The target was a MoaD/ThiS family protein from an Armatimonadota bacterium, one of a group of small, ubiquitin-like sulfur carriers. The site spanned strands and neighbouring loops, combining a hydrophobic patch with an acidic stretch.

Target sequence: MDAMKVEVRLFGSLREYLPQDARGHRAFVELDDGSTVHSLLQRLGVPNISYVVTVNDEAVDALHQLQDGDVVSVFPPIAGG

Starting antibody Fv: VH: QVQLVQSGAEVKKPGSSVKVSCKASGGTINNLTISWVRQAPGQGLEWMGWILKVFDPTNYAQKFQGRVIITADESSNTAYMELNSLKSEDTAVYYCAKVKGEEKNGDEYAGFSGMDIWGQGTMVTVSS VL: DIVLTQTPLSLPVSLGDQASISCRSSQSVLNSNGNNYLHWYLQKPGQSPKLLIYKASNRESGVPDRFSGSGSGTDFTLKISRVEAEDLGVYFCSQNIKISSITFGAGTKLELK

In silico complex, binder last:
């Protein structure tokens, strides 16, 4: 049984990976206890590339464990040339 | 190299608004995180907010929420800070500054570090 | 908000002295990624602030190696090994452990005796 829910915010080109019920940049996602940022991104089908990720406005790495009610923001690289 | 050039000094009456411009060169404004900081005479620095237009997030300091509007216009390569309902305590020098970006493996990322390029400042005086 | 307390507020020196400035944070600015999101700026009279040190200990490009930053968590120090005339001005620390909330210390004025 899923035990937690997080808010996910995907920016730029990553918006296409939000669930159908997303509003703007945001959606809520149900996850199993013990899920990480990596688990969340895999669940959403986000490509395995480098990102900047924040949880509750603090930068984190992909192994960061999520908690119920966390707000996860994912920023892709800024487009270069 | 990025440079930021701000609009000139302004004198305003209480209750009015001011819109300060910050024109970038050596970079595209949409790809820069532009932060706004003010300094009242003889006092320290106070953060107001930032914008990173390419991803469309804007953040405002709680103190200024509802009074400040930070925008960017790609066609003119210029960021703006508008402060409404001016009071005498809003008299200050207003700075725009670029937040330091990070490069890794040839990619550039939004910065969460210090502000490495500053505009020259815009004095705004609010008096009757 | 995270409060940064700088000491001293005024630091009189002679040229060639070592100078040390403290910045203490009301909450930790150490991220789980190992970085301290604390930065140091110098503002010379009539000028914009200039970044000296980012993430506690990294010198910005063009900053002389007589400047060094140290500390972690809540206690941070900026040191100048030999003060030169161009180093005079007001030093600010700043933090952004959360990207939505940036605060500054009140400043430390480095001035000649």
């Amino acid at each position: 049984m899923d035990a937690m829910k997080v808010e996910v915010r995907l920016f730029g080109s990553l918006r296409e990976y939000l669930p159908q019920d997303a509003r703007g940049h945001r959606a809520f996602v149900e996850l199993d206890d013990g899920s990480t940022v990596h688990s969340l991104l895999q669940r959403l089908g986000v490509p395995n590339i480098s990102y900047v990720v924040t949880v509750n406005d603090e930068a984190v790495d992909a192994l960061h464990q999520l908690q119920d009610g966390d707000v996860v923001s994912v920023f892709p690289p800024i487009a270069g040339g | 190299q990025v440079q930021l050039v701000q609009s000139g000094a302004e004198v305003k009456k209480p209750g009015s608004s001011v819109k300060v411009s910050c024109k970038a060169s050596g970079g595209t404004i949409n790809n820069l995180t532009i932060s706004w900081v003010r300094q009242a005479p003889g006092q320290g620095l106070e953060w107001m907010g930032w914008i990173l237009k390419v991803f469309d997030p804007t953040n405002y300091a709680q103190k200024f929420q509802g009074r400040v509007i930070i925008t960017a216009d790609e066609s003119s390569n210029t960021a703006y800070m508008e402060l409404n309902s001016l009071k005498s305590e809003d008299t200050a020098v207003y700075y725009c500054a670029k937040v330091k970006g990070e490069e890794k493996n040839g990619d550039e990322y939004a910065g969460f570090s210090g502000m490495d390029i500053w505009g020259q400042g815009t004095m705004v005086t609010v008096s009757s | 908000d995270i409060v940064l307390t700088q000491t001293p507020l005024s630091l009189p020196v002679s040229l060639g002295d070592q100078a040390s400035i403290s910045c203490r944070s009301s909450q930790s600015v150490l991220n789980s990624n190992g970085n301290n999101y604390l930065h140091w700026y110098l503002q010379k009279p009539g000028q914009s602030p200039k970044l000296l040190i980012y993430k506690a200990s990294n010198r910005e490009s063009g900053v002389p190696d007589r400047f060094s930053g140290s500390g972690s968590g809540t206690d941070f120090t900026l040191k100048i090994s030999r003060v030169e005339a161009e180093d005079l001005g007001v030093y600010f620390c700043s933090q952004n452990i959360k990207i939505s909330s940036i605060t500054f210390g009140a400043g430390t004025k480095l001035e000649l005796k």

All structures and outcomes were computed, and none was tested by experiment. Numbering runs sequentially along each chain. Binder residues and swaps carry VH or VL; other residues are the target's. Each candidate was made from the baseline, the best design up to that point.

## Candidate 1: VL I97L

VL I97, in CDR-L3, lay against target E58. Predicted binding with VL I97L held, and the baseline stood. Leucine kept the contact, suggesting that either branching pattern suited it.

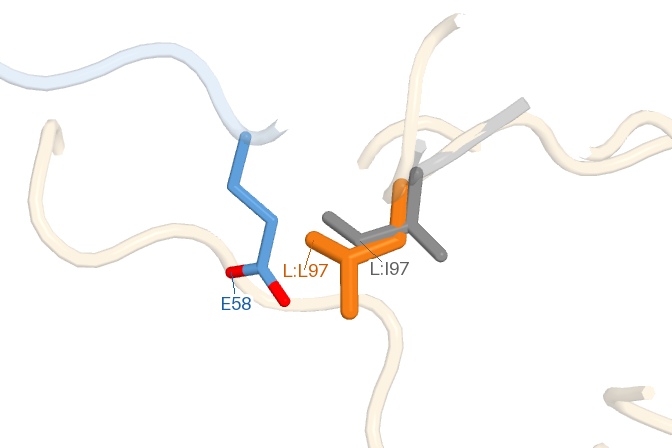
VL I97L beside target E58, with the old side chain gray, the new one orange and the target blue. Each close-up shows one of several predicted models, with close polar atoms joined by dashes; the text follows the consensus of the predictions, so the two can differ.

## Candidate 2: VH Y109S

VH Y109, in CDR-H3, touched target S50, Y51, V52 and P77. Following VH Y109S, the binder was predicted to bind less tightly. No reliable pose emerged, probably because serine could not cover the surface the ring had spanned.

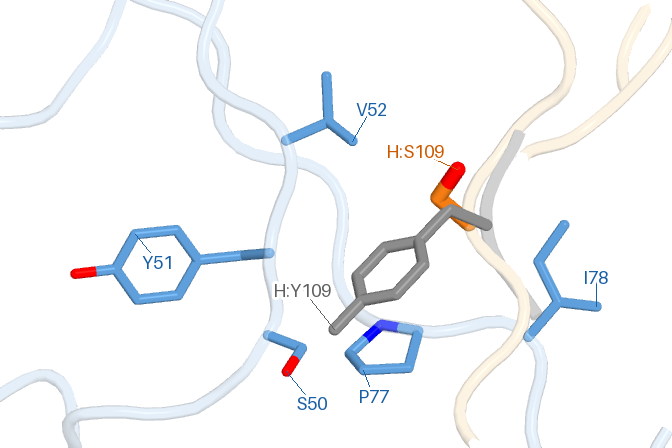
VH Y109S with target S50, Y51, V52 and P77.

## Candidate 3: VH F112V, VL N31W

VH F112 in CDR-H3 rested on target V52 and T54, while VL N31 in CDR-L1 hydrogen-bonded to the A59 backbone. Modelling the pair suggested far poorer binding. The complex could not be placed reliably. Lost packing or a bulky indole at a polar contact could have been responsible.

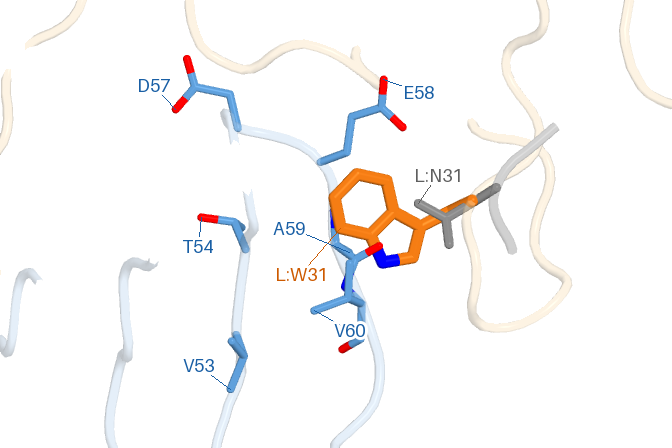
VL N31W, laid onto the earlier pose, near target D57, E58 and A59.

## Candidate 4: VH F55R, VL S100R

VH F55 in CDR-H2 nestled among target F11, G12, F75, P76 and I78; VL S100 in CDR-L3 hydrogen-bonded to D57. With both arginines, predicted binding was much looser. No dependable pose remained. Burying charge in a hydrophobic patch was a plausible cost, as was crowding near D57.

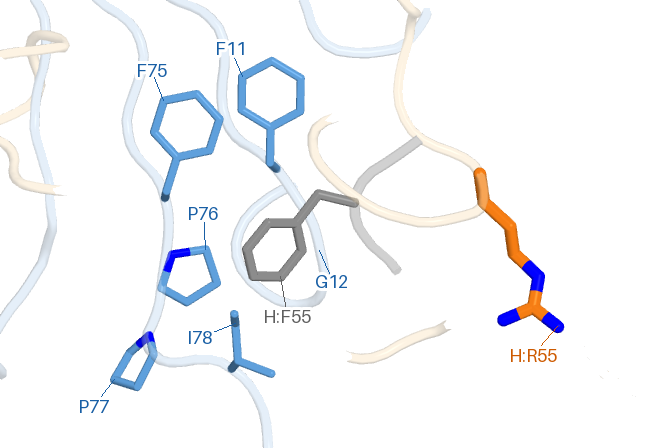
VH F55R, laid onto the earlier pose, among target F11, F75, P76 and I78.

## Candidate 5: VH F55Q, VL N31H

These swaps replaced the same VH ring and the VL amide bonded to target A59. The computed effect was a large impairment. The pose was again uncertain. Glutamine probably suited the nonpolar patch poorly, although histidine may have contributed.

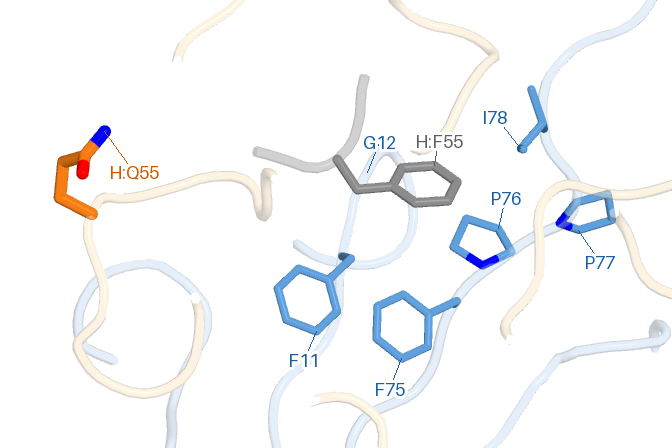
VH F55Q, laid onto the earlier pose, among target F11, F75, P76 and I78.

## Candidate 6: VH D107L/E108K

In CDR-H3, VH D107 touched target P77, and VH E108 made a backbone-to-backbone hydrogen bond with I78. Predicted binding with VH D107L/E108K improved, and this became the baseline. Both contacts persisted, while VL I99 and VL S100 gained backbone hydrogen bonds to D57. Leucine plausibly matched proline better, and shedding negative charge may have helped against an acidic target, but neither swap was isolated.

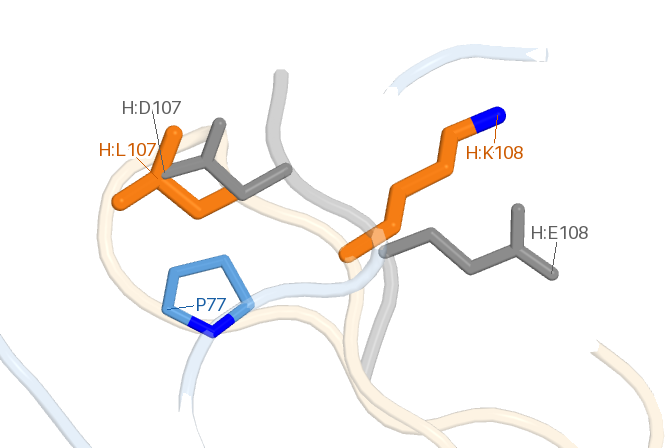
VH D107L/E108K beside target P77.

## Candidate 7: VH F112I, VL S100T

VH F112 now touched target V52 and F75, and VL S100 bonded to D57 through both backbone and side chain. Following these swaps, the binder was expected to bind far less tightly. No trustworthy pose was found. Either new β-branched side chain might have fitted badly.

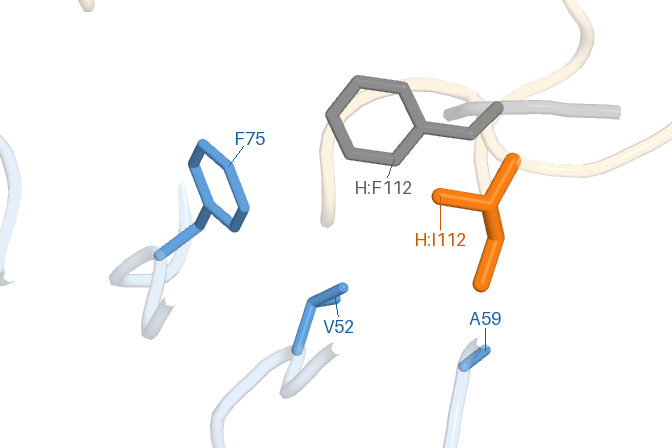
VH F112I with target V52, A59 and F75.

## Candidate 8: VH K104H/L107I

VH K104 in CDR-H3 touched target S50 and hydrogen-bonded to the Y51 backbone; VH L107 lay on P77. Modelling VH K104H/L107I suggested poorer binding. Isoleucine retained P77, but histidine made no lasting contact. VH Y109 lost its S50 backbone bond and Y51 contact, and VH N31 left I78. Histidine's shorter reach may have unsettled the loop, though isoleucine could have shared the blame.

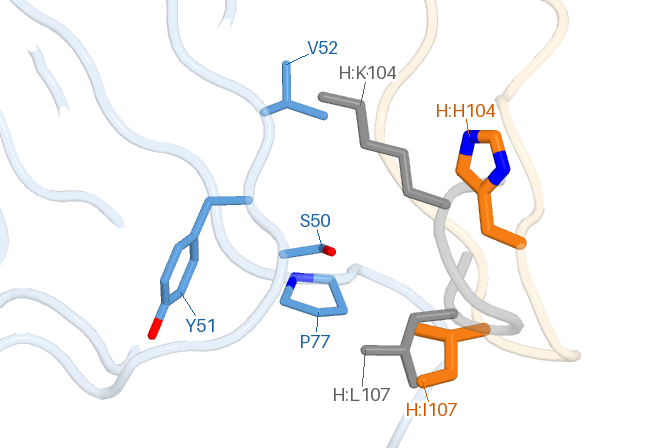
VH K104H/L107I with target S50, Y51, V52 and P77.

## Candidate 9: VL I99A

VL I99 in CDR-L3 leaned on target D57 and bonded to it through the backbone. With alanine, predicted binding was much looser. The backbone-to-backbone bond survived, but the packing went. VL K98 lost its N56 backbone bond and E58 salt bridge, and VL S100 traded its backbone bond to D57 for packing. Isoleucine's bulk had apparently braced this polar network.

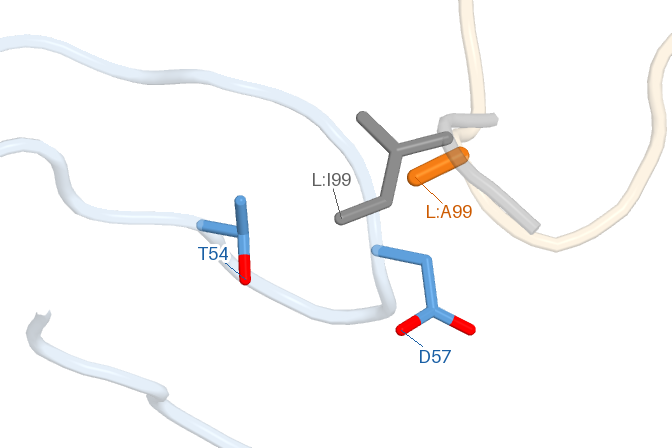
VL I99A with target T54 and D57.

## Candidate 10: VH L107F, VL I99N

VH L107 had covered target P77, and VL I99 had rested against D57. The computed effect of replacing both was an impairment. Phenylalanine still reached P77, whereas asparagine reproduced the losses seen with alanine. This pointed, without proof, to a need for nonpolar bulk at VL 99.

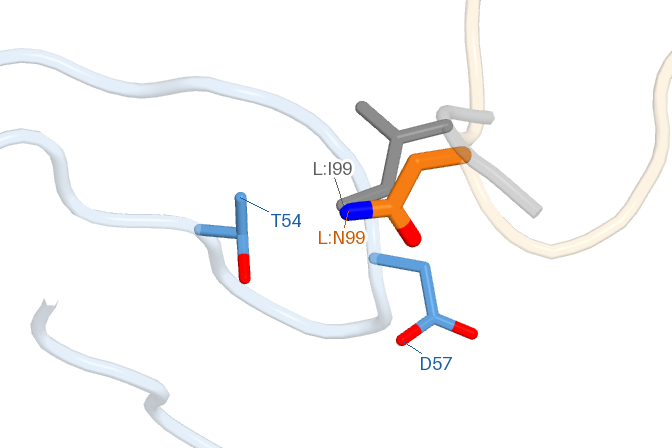
VL I99N with target T54 and D57.

## Candidate 11: VH F55Y, VL K98H

VH F55 occupied the patch around target F11. VL K98 in CDR-L3 touched D57, bonded to the N56 backbone and formed a salt bridge with E58. Predicted binding with the pair worsened. Tyrosine gained a hydrogen bond to the P76 backbone but lost G12 and I78, and histidine kept only D57. The new bond apparently could not offset these losses.

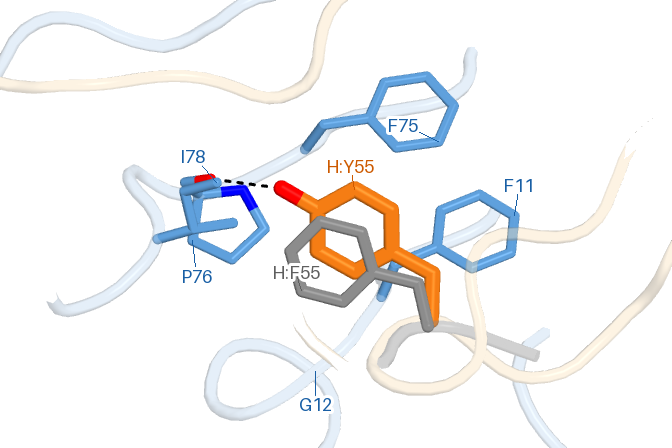
VH F55Y among target F11, G12, F75, P76 and I78.

## Candidate 12: VH A110I, VL I97L

VH A110 in CDR-H3 only grazed target I78, while VL I97 met E58. Following these swaps, the binder was predicted to bind more tightly, and both entered the baseline. The new isoleucine reached V52 and F75; leucine kept E58. Because VL I97L alone had been neutral, the gain probably came from filling hydrophobic space at VH 110.

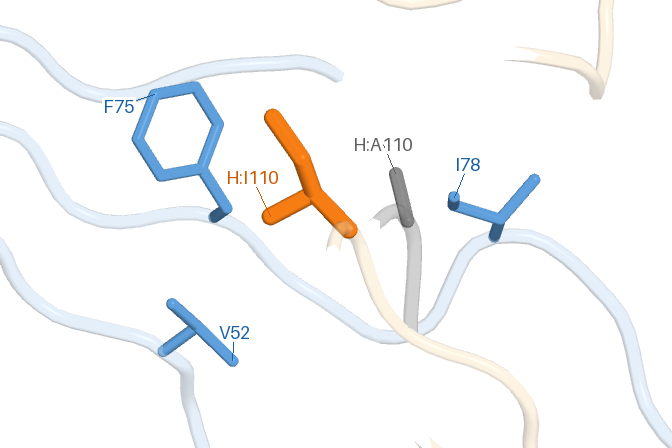
VH A110I with target V52, F75 and I78.

## Candidate 13: VH L52S/Y109G

VH L52 in CDR-H2 brushed target I78. VH Y109 bonded to the S50 backbone and touched S50, V52, P76 and P77. Modelling VH L52S/Y109G suggested far poorer binding. The pose could not be resolved. Losing the tyrosine likely mattered, as before, and glycine's flexibility or the smaller residue at VH 52 may have added to the cost.

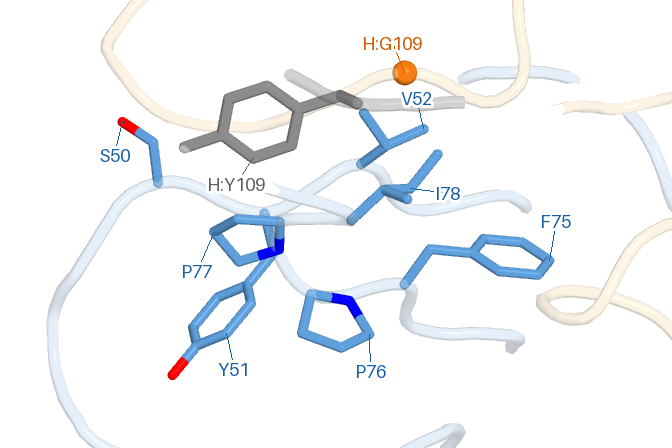
VH Y109G, laid onto the earlier pose, near target S50, V52, P76 and P77.

## Candidate 14: VH P57I

VH P57 in CDR-H2 touched target F11. With isoleucine, predicted binding was tighter, making this the baseline. The new side chain reached both F11 and F75. That wider hydrophobic coverage apparently outweighed the loss of the VL K98 salt bridge and of the bonds from the VL I99 and VL S100 backbones to the D57 side chain.

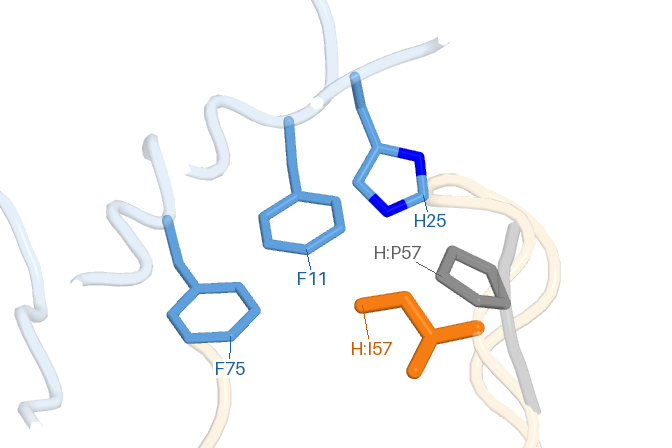
VH P57I with target F11, H25 and F75.

## Candidate 15: VL I99V

VL I99 still lay against target D57, backbone bonded to backbone. The computed effect of valine was probably a wash, so the baseline stayed. Valine kept both contacts and the polar links just lost returned, although VH L52 left I78. A smaller branched hydrophobe seemed to suffice where alanine had not.

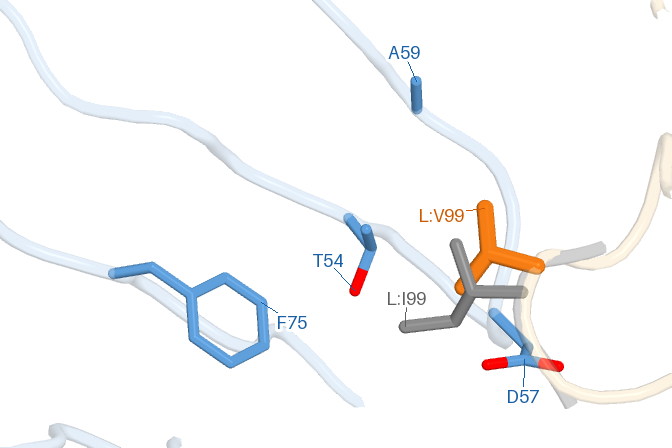
VL I99V with target T54, D57, A59 and F75.

## Candidate 16: VH L52F/F112T

VH L52 touched target I78, and VH F112 covered V52 and T54. Predicted binding with VH L52F/F112T held, leaving the baseline unchanged. Phenylalanine kept I78, while threonine only skimmed V52. VL S32 gained a hydrogen bond to H64, VL N33 to the A59 backbone and VL I99 to D57, though VH F55 left I78 and VL I99 lost its packing. The ring at VH 112 thus seemed dispensable here, perhaps through compensation.

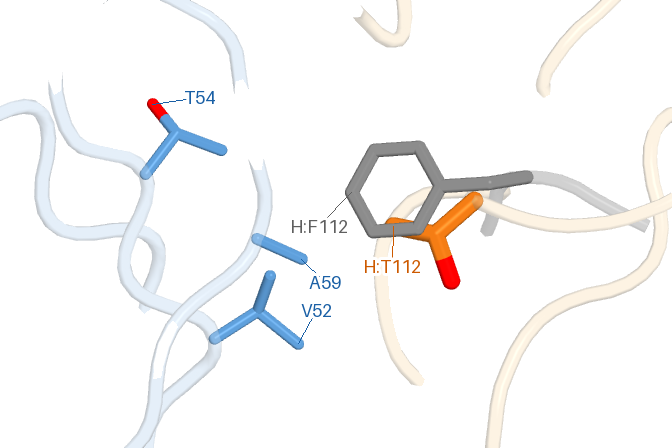
VH F112T with target V52, T54 and A59.

## Candidate 17: VH K104R, VL L97I

VH K104 now made only glancing contact with target S50, Y51 and V52; VL L97 met E58. Following these swaps, the binder was expected to bind about as tightly, and neither was retained. Arginine hydrogen-bonded to S50 and the Y51 backbone, and isoleucine kept E58. The new bonds may merely have replaced bonds to water.

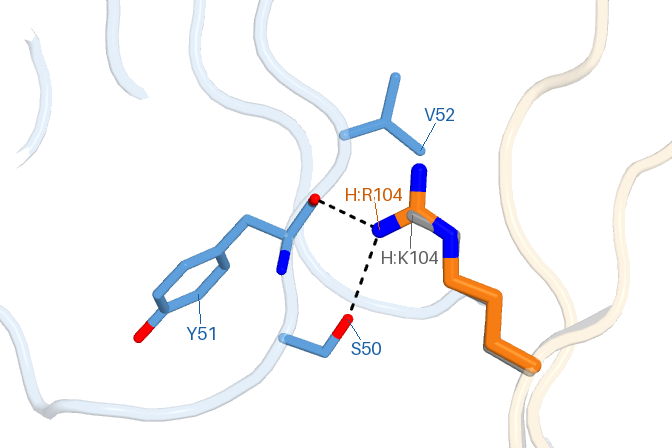
VH K104R with target S50, Y51 and V52.

## Candidate 18: VH L107V

VH L107 rested on target P77. Modelling valine suggested unchanged binding, and the baseline stood. Valine kept P77; the VL K98 salt bridge and VL S100 backbone bond returned, while VH Y109 lost its S50 bond. A small hydrophobe appeared adequate here.

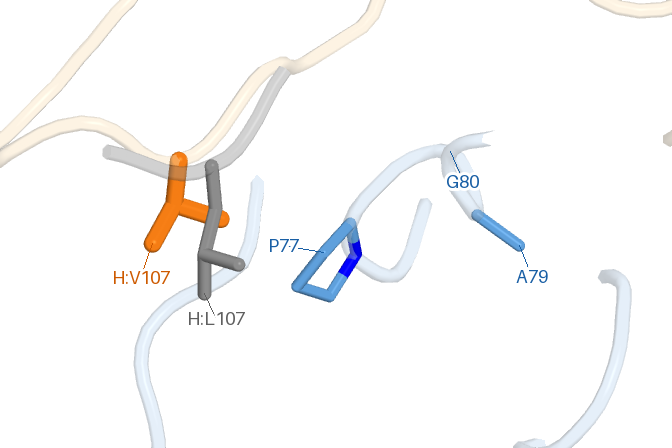
VH L107V with target P77, A79 and G80.

## What the predictions favored

The best design was candidate 14, carrying VH P57I/D107L/E108K/A110I and VL I97L. Its interface was modelled with confidence, and its predicted binding was far better than the starting design's.

Final sequence: VH: QVQLVQSGAEVKKPGSSVKVSCKASGGTINNLTISWVRQAPGQGLEWMGWILKVFDITNYAQKFQGRVIITADESSNTAYMELNSLKSEDTAVYYCAKVKGEEKNGLKYIGFSGMDIWGQGTMVTVSS VL: DIVLTQTPLSLPVSLGDQASISCRSSQSVLNSNGNNYLHWYLQKPGQSPKLLIYKASNRESGVPDRFSGSGSGTDFTLKISRVEAEDLGVYFCSQNLKISSITFGAGTKLELK

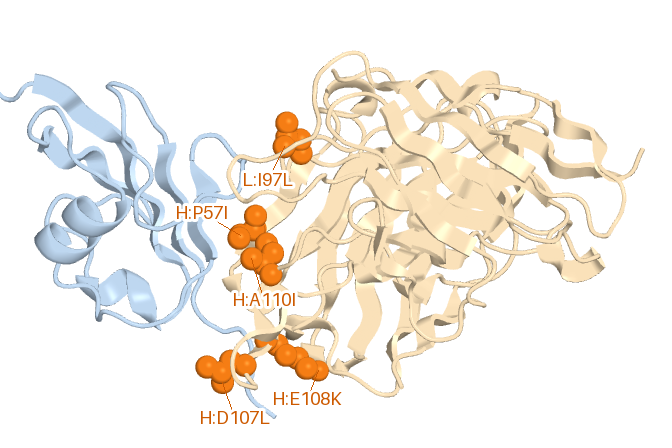
The final complex, with the target pale blue, the binder pale orange and the changed side chains as orange spheres.

The predictions favored broad hydrophobic coverage of target F11, V52, F75, P77 and I78. That meant phenylalanine at VH 55, tyrosine at VH 109, isoleucine at VH 57 and VH 110, and leucine or valine at VH 107, beside the backbone bond from VH K108 to I78. At the acidic stretch around D57, they favored isoleucine or valine at VL 99. Every candidate that replaced VL N31, VL K98 or VL S100 fared worse, though always alongside another swap. VL 97 accepted leucine or isoleucine, VH 104 appeared to accept lysine or arginine, and the evidence at VH 112 was mixed.

The models argued against shrinking VH 109, placing alanine or asparagine at VL 99 and, on paired evidence only, putting polar groups at VH 55. Extra hydrogen bonds did not reliably improve predicted binding, whereas added hydrophobic contact with F75 accompanied the clearest gains to trace.